# Tuning a nanobody against ribosomal protein uS17

The target is small ribosomal subunit protein uS17 from Bacteria candidate phyla.

Target sequence: MRRLNGIIVSDKMNKTAVVEVAYLRLHSRYKKYYKVTKRFKAHNENNEYKVGDNVTIEETRPLSKEKRWKIIAKI

Starting nanobody, numbered sequentially along the chain: QLQLVESGGGLVQPGGSLRLSCEASGFTVELNYMGWYRQAPGKQRELVAFITISGETNYADSVKGRFTISRDNAKNTVYLQMNSLRPEDTAIYYCAKSNALYGSSSEENRTYWGKGTPVTVSS

The predicted pose of the binder on its target:
Amino acid sequence: MRRLNGIIVSDKMNKTAVVEVAYLRLHSRYKKYYKVTKRFKAHNENNEYKVGDNVTIEETRPLSKEKRWKIIAKI
Amino acid sequence: QLQLVESGGGLVQPGGSLRLSCEASGFTVELNYMGWYRQAPGKQRELVAFITISGETNYADSVKGRFTISRDNAKNTVYLQMNSLRPEDTAIYYCAKSNALYGSSSEENRTYWGKGTPVTVSS
């Protein structure tokens, strides 16, 4: 099961948080690193985790069409 | 060495305004998640305002429409403009830096805090 460390950027949905993970990419022409982001919907049992929290998410069987992750720990 | 230096706190009357500043060194504000938190005596620290790497903002319901988070990437500084201040806004305000970099450890992604700047709203 895959695990990612990310940060909650939205907690407005019931039992679901939006978690963002940043990736480094190399700009080939300028030889400079920059960040690109991806967002994941993760199960937030009891709405425990809030915007700004650093969390670990774990890949799960699909909980819904778009929710294949759950929050397993706060960092 | 990472450093977050808050300034701009003080005593202000209800209805007044303050602008808090958080000057960062040792990292690039634009490439990090930045936030303002506050802690009143006897209460838990709570999020006030948050700005993502892409510049999207989020606010606590208690401050929406009154507070504005912004950043100046050229000065490597984050601001909190606080308008229409109320006594319940009295707290120590902390600047915070977070990271969510793929492949980094939990320790590398932990939140770093400034020392805080006190704000008192009283007549």

Nothing here is measured: all structures and effects on binding are a model's predictions.

## Design 1

L31W+Y33I+T52V+E56N is predicted to bind far worse than the starting nanobody, the initial baseline. In CDR1, the substitutions replace Leu31, which rests on target Lys35, and Tyr33, which covers target Ile7 and hydrogen-bonds to Glu20. In CDR2, they replace Thr52, against target Val9, and Glu56, which forms a salt bridge with target Arg39. The variant has no reliable pose, leaving its contacts unknown.

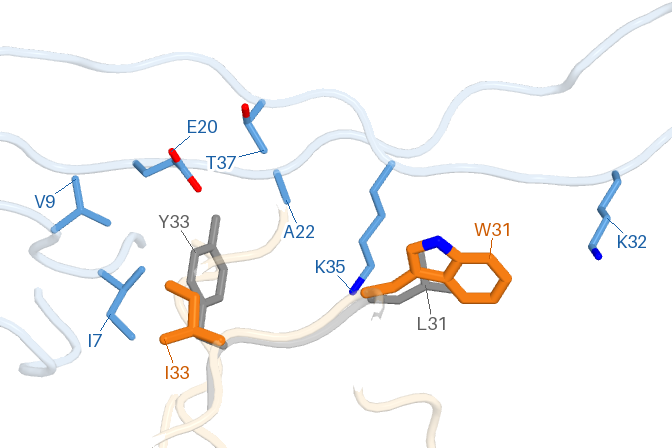
Y33I and L31W, overlaid on the baseline pose near target Ile7, Glu20 and Lys35, with old side chains gray, new ones orange and target residues blue. Each close-up shows one of several predicted models, with close polar atoms joined by dashes; the description keeps to bonds found in a majority of the models.

## Design 2

With L101H+Y102M+S105T+N109L, computed binding goes down sharply. In the baseline's CDR3, Leu101 and Tyr102 cover target Leu4, Val21, Tyr23 and Leu24. Polar histidine and flexible methionine may suit this hydrophobic patch poorly, but the complex is too uncertain to tell.

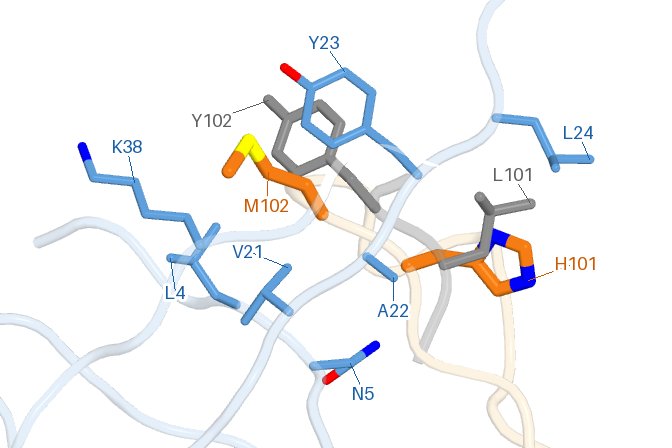
Y102M and L101H beside target Leu4, Tyr23 and Leu24.

## Design 3

N58P+Y102N is a poorer predicted binder. Pro58 in CDR2 preserves the contact with target Val51. Binder Asn102 adds hydrogen bonds to the target backbone at Asn5 and Ala22 but loses Val21. Meanwhile, binder Ala100 loses its backbone bond to target Ala22, and binder Ser106 leaves target Ile75. The new polar contacts apparently fail to compensate.

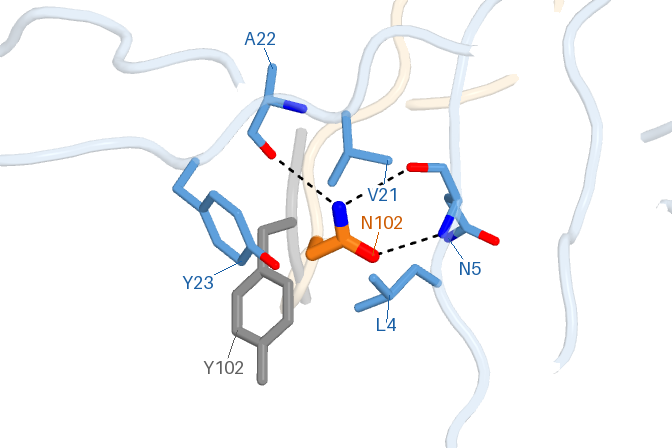
Y102N among target Leu4, Asn5, Ala22 and Tyr23.

## Design 4

N32Q+N109L is much less likely to bind, by the model, and cannot be placed confidently. Binder Asn32 only grazes target Lys35, while binder Asn109 bonds through its backbone to target Asn54. Leucine has the same backbone groups, so these contacts do not readily explain the drop.

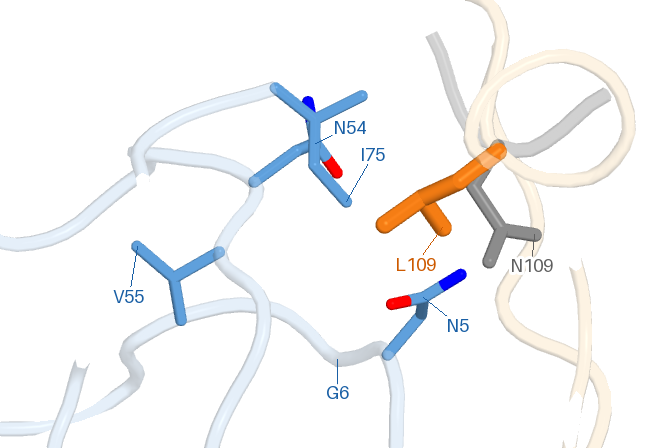
N109L near target Asn5, Asn54 and Ile75.

## Design 5

Under S98T+R110K, the modelled interface deteriorates greatly. Both original CDR3 residues touch the target only lightly. Thr98, with its extra methyl group, sits more closely against target Ile7 and Asn54, but binder Thr111 loses its hydrogen bond to that asparagine. Even conservative substitutions may unsettle this loop.

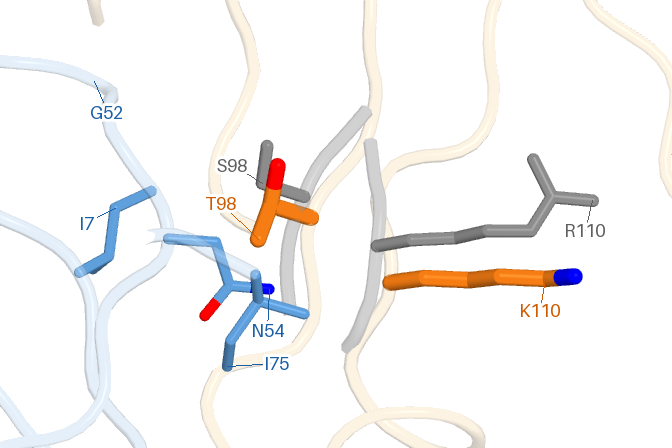
S98T and R110K near target Ile7, Asn54 and Ile75.

## Design 6

Y33K+N99D+Y102G+S105L gives a far poorer predicted binder, with no dependable pose. Two interface tyrosines disappear, and binder Asn99, a hydrogen-bond partner of target Lys35, becomes charged. Lost aromatic packing and a looser CDR3 are plausible causes, though neither is isolated.

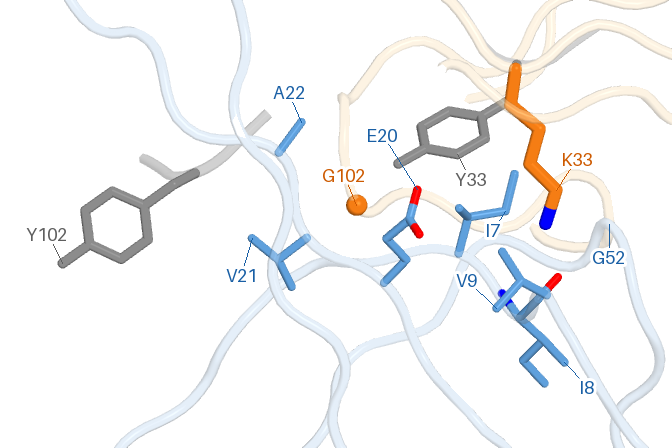
Y102G and Y33K, overlaid on the baseline pose near target Ile7, Glu20 and Ala22.

## Design 7

Computed binding falls steeply with S98Y+A100S. Baseline Ala100 fits against target Gly6 and Ile7 and pairs its backbone with Ala22. A hydroxyl here, or a bulky ring at binder position 98, could spoil that fit, although the model settles on no clear arrangement.

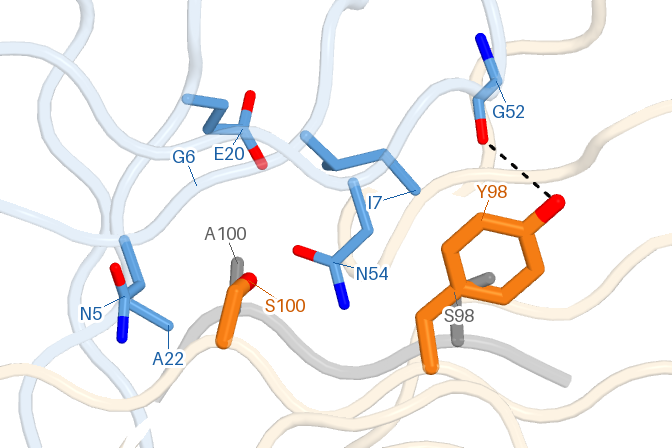
A100S and S98Y near target Gly6, Ile7 and Ala22.

## Design 8

S98T+S106I is predicted to bind worse. Binder Thr98 again meets target Ile7 and Asn54, and framework Tyr37 gains a bond to the backbone of target Gly52. However, binder Ile106 only brushes target Ile75, where serine sat closely. A more hydrophobic side chain does not guarantee better packing.

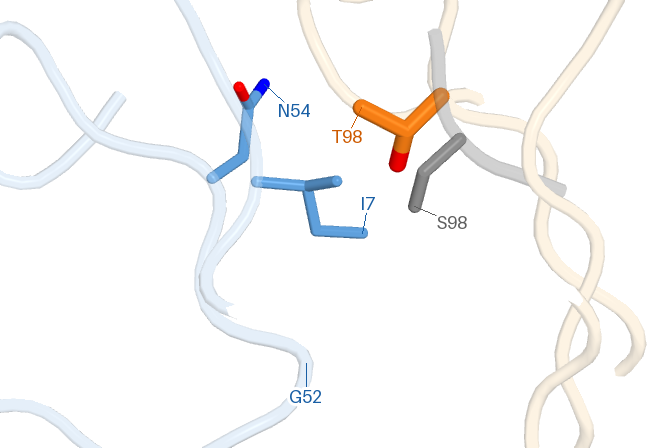
S98T beside target Ile7, Gly52 and Asn54.

## Design 9

By the model, S105D+T111A is far less likely to bind. Alanine removes the binder's Thr111 hydroxyl, which bonds to target Asn54, while aspartate adds charge near target Asn5. Either could matter, and no trustworthy pose distinguishes them.

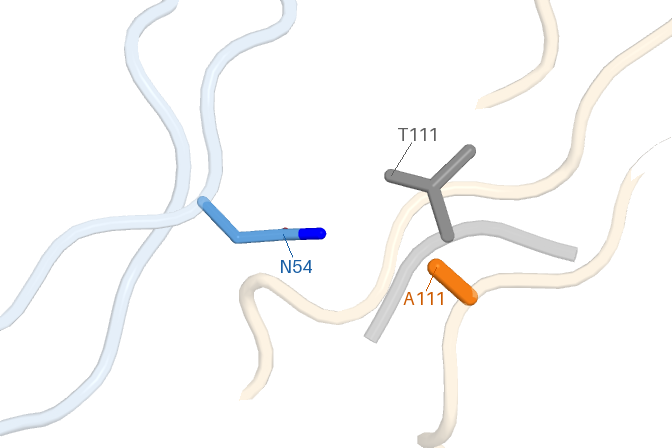
T111A, overlaid on the baseline pose beside target Asn54.

## Design 10

L31F+L101F makes the modelled interface deteriorate markedly. Binder Phe31 still lies against target Lys35 but lacks leucine's backbone hydrogen bond to it. Binder Phe101 keeps target Tyr23 and trades Leu24 for Ala22. The rigid rings may seat these loops less well than the leucines do.

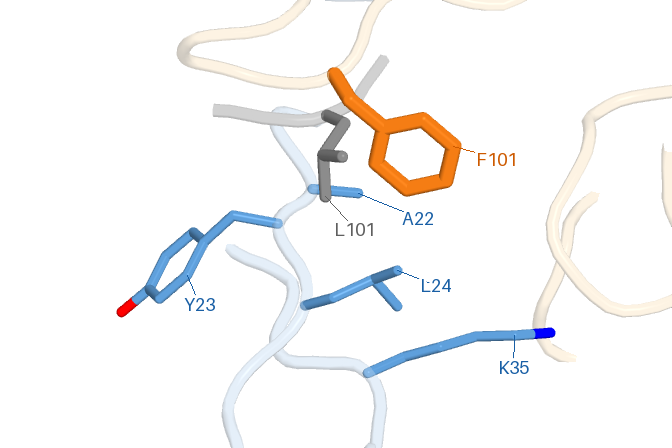
L101F near target Ala22, Tyr23 and Leu24.

## Design 11

Y33I+S98H is a much poorer predicted binder, and its placement is uncertain. Isoleucine cannot reproduce the hydrogen bond from binder Tyr33 to target Glu20, and histidine may crowd the space beside target Ile7 and Asn54.

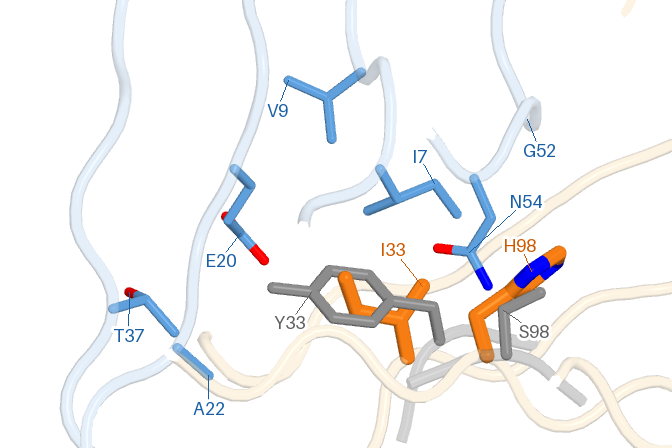
Y33I and S98H near target Ile7, Glu20 and Asn54.

## Design 12

S98R+R110L sends computed binding far down, so the starting nanobody remains the baseline. Binder Ser98 and Arg110 both merely skim target Asn54, and the variant yields no convincing complex. Their size or charge may instead help shape CDR3.

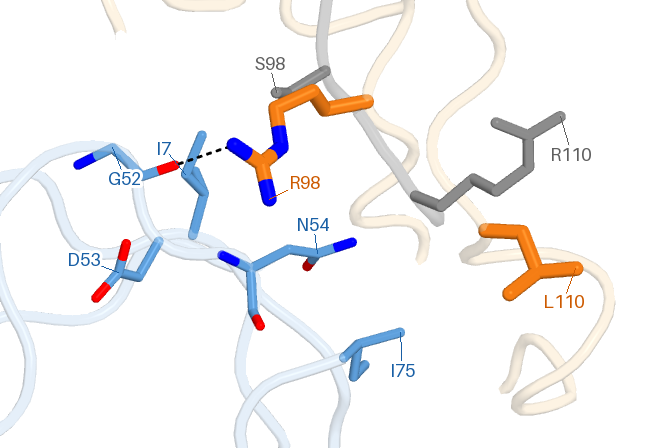
S98R and R110L near target Ile7, Asn54 and Ile75.

## Design 13

N32E+T52R+N99S+T111Y is predicted to bind better and becomes the baseline. Binder Glu32 forms a salt bridge with target Lys35, perhaps compensating for the hydrogen bond lost with binder Asn99. Binder Arg52 keeps the contact with target Val9 and bonds to its backbone, despite nearing the like charge of target Arg39.

Binder Tyr111 exchanges threonine's bond to target Asn54 for one to the Gly52 backbone, and lies across both residues. Binder Tyr37 and Asn58 also gain bonds to the target backbone. These additions plausibly explain the gain, but no single substitution can take the credit.

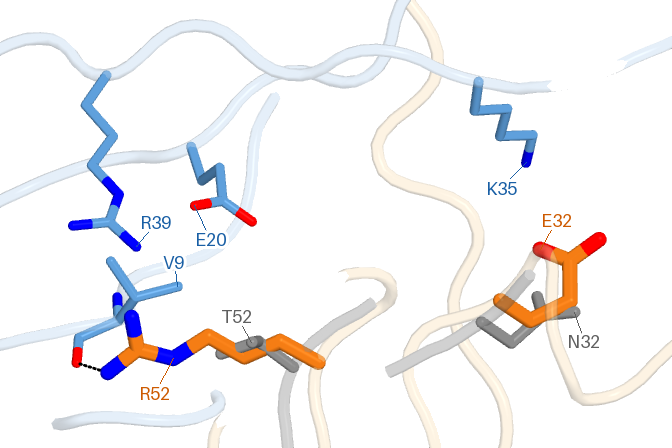
T52R and N32E near target Val9, Lys35 and Arg39.

## Design 14

With F50I+E56R, the modelled interface improves, and both substitutions join the baseline. In CDR2, Ile50 only grazes target Ile7, which phenylalanine packed against. Binder Arg56 gives up glutamate's salt bridge to target Arg39 and finds no lasting partner. The contacts do not explain this gain.

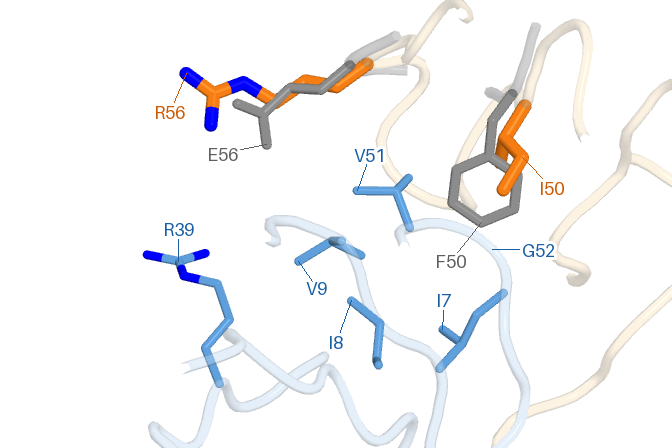
F50I and E56R near target Ile7, Arg39 and Val51.

## Design 15

I50F+L101G+G103S+S104V is predicted to bind far worse than the new baseline. Restored binder Phe50 covers target Ile7, Val9, Val51 and Gly52, but CDR3's contacts shift. Binder Gly101 trades packing against target Tyr23 for backbone bonds to Asn5 and Ala22. Binder Ala100 leaves target Gly6 and Ile7, and binder Tyr102 loses its backbone bond to target Ala22. This rearrangement probably contributes to the decline.

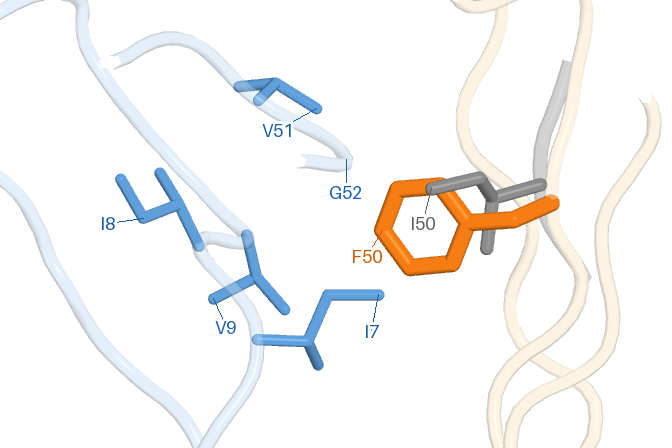
I50F beside target Ile7, Val9, Val51 and Gly52.

## Design 16

Y33F+Y102L lowers computed binding and is not carried forward. Binder Leu102 preserves tyrosine's contacts with target Leu4, Ala22 and Tyr23. Binder Phe33 keeps its packing but lacks the hydroxyl that bonds to target Glu20, and binder Arg52 loses its bond to the target's Val9 backbone. The missing hydrogen bonds may be responsible, though Y102L could also contribute.

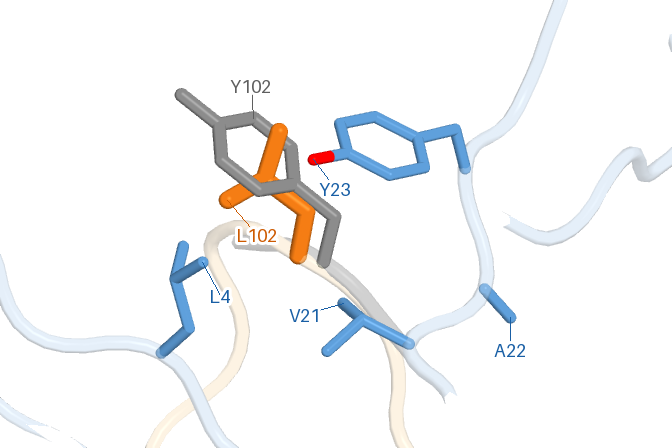
Y102L beside target Leu4, Ala22 and Tyr23.

## What the target wants

Design 14 is the best overall, carrying N32E+F50I+T52R+E56R+N99S+T111Y. It is predicted to bind far better than the start, with a confidently modelled interface.

Final sequence: QLQLVESGGGLVQPGGSLRLSCEASGFTVELEYMGWYRQAPGKQRELVAIIRISGRTNYADSVKGRFTISRDNAKNTVYLQMNSLRPEDTAIYYCAKSSALYGSSSEENRYYWGKGTPVTVSS

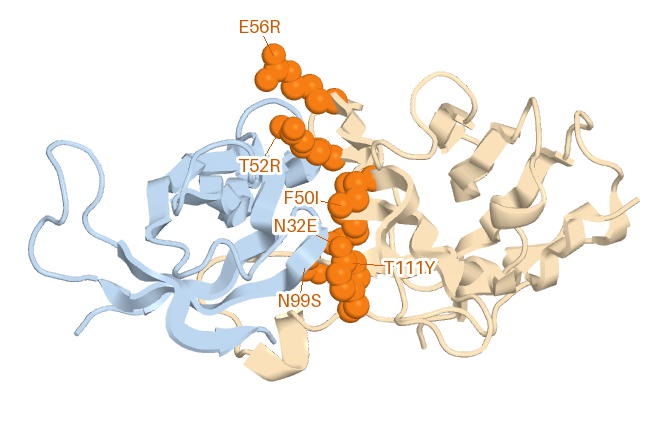
The final complex, with the target pale blue, the binder pale orange and side chains that differ from the start as orange spheres.

The predictions favor a CDR3 that pairs its backbone with target Ala22, using small Ala100 against target Gly6 and Ile7, aliphatic Leu101 on target Tyr23, and aromatic Tyr102 across target Leu4 and Tyr23. In CDR1, they favor Leu31 and acidic Glu32 at target Lys35, and Tyr33, whose ring and hydroxyl engage target Ile7 and Glu20. Hydrogen-bond donors secure the target's exposed backbone: binder Arg52 and Asn58 at Val9, and binder Tyr37 and Tyr111 at Gly52. Binder Ile50 and Arg56 are favored together, for unclear reasons.

The predictions argue against replacing the binder's Tyr33 or Tyr102, altering Leu31, Leu101 or Asn109, or enlarging Ser98. Because every design combines substitutions, these are patterns across designs rather than isolated effects.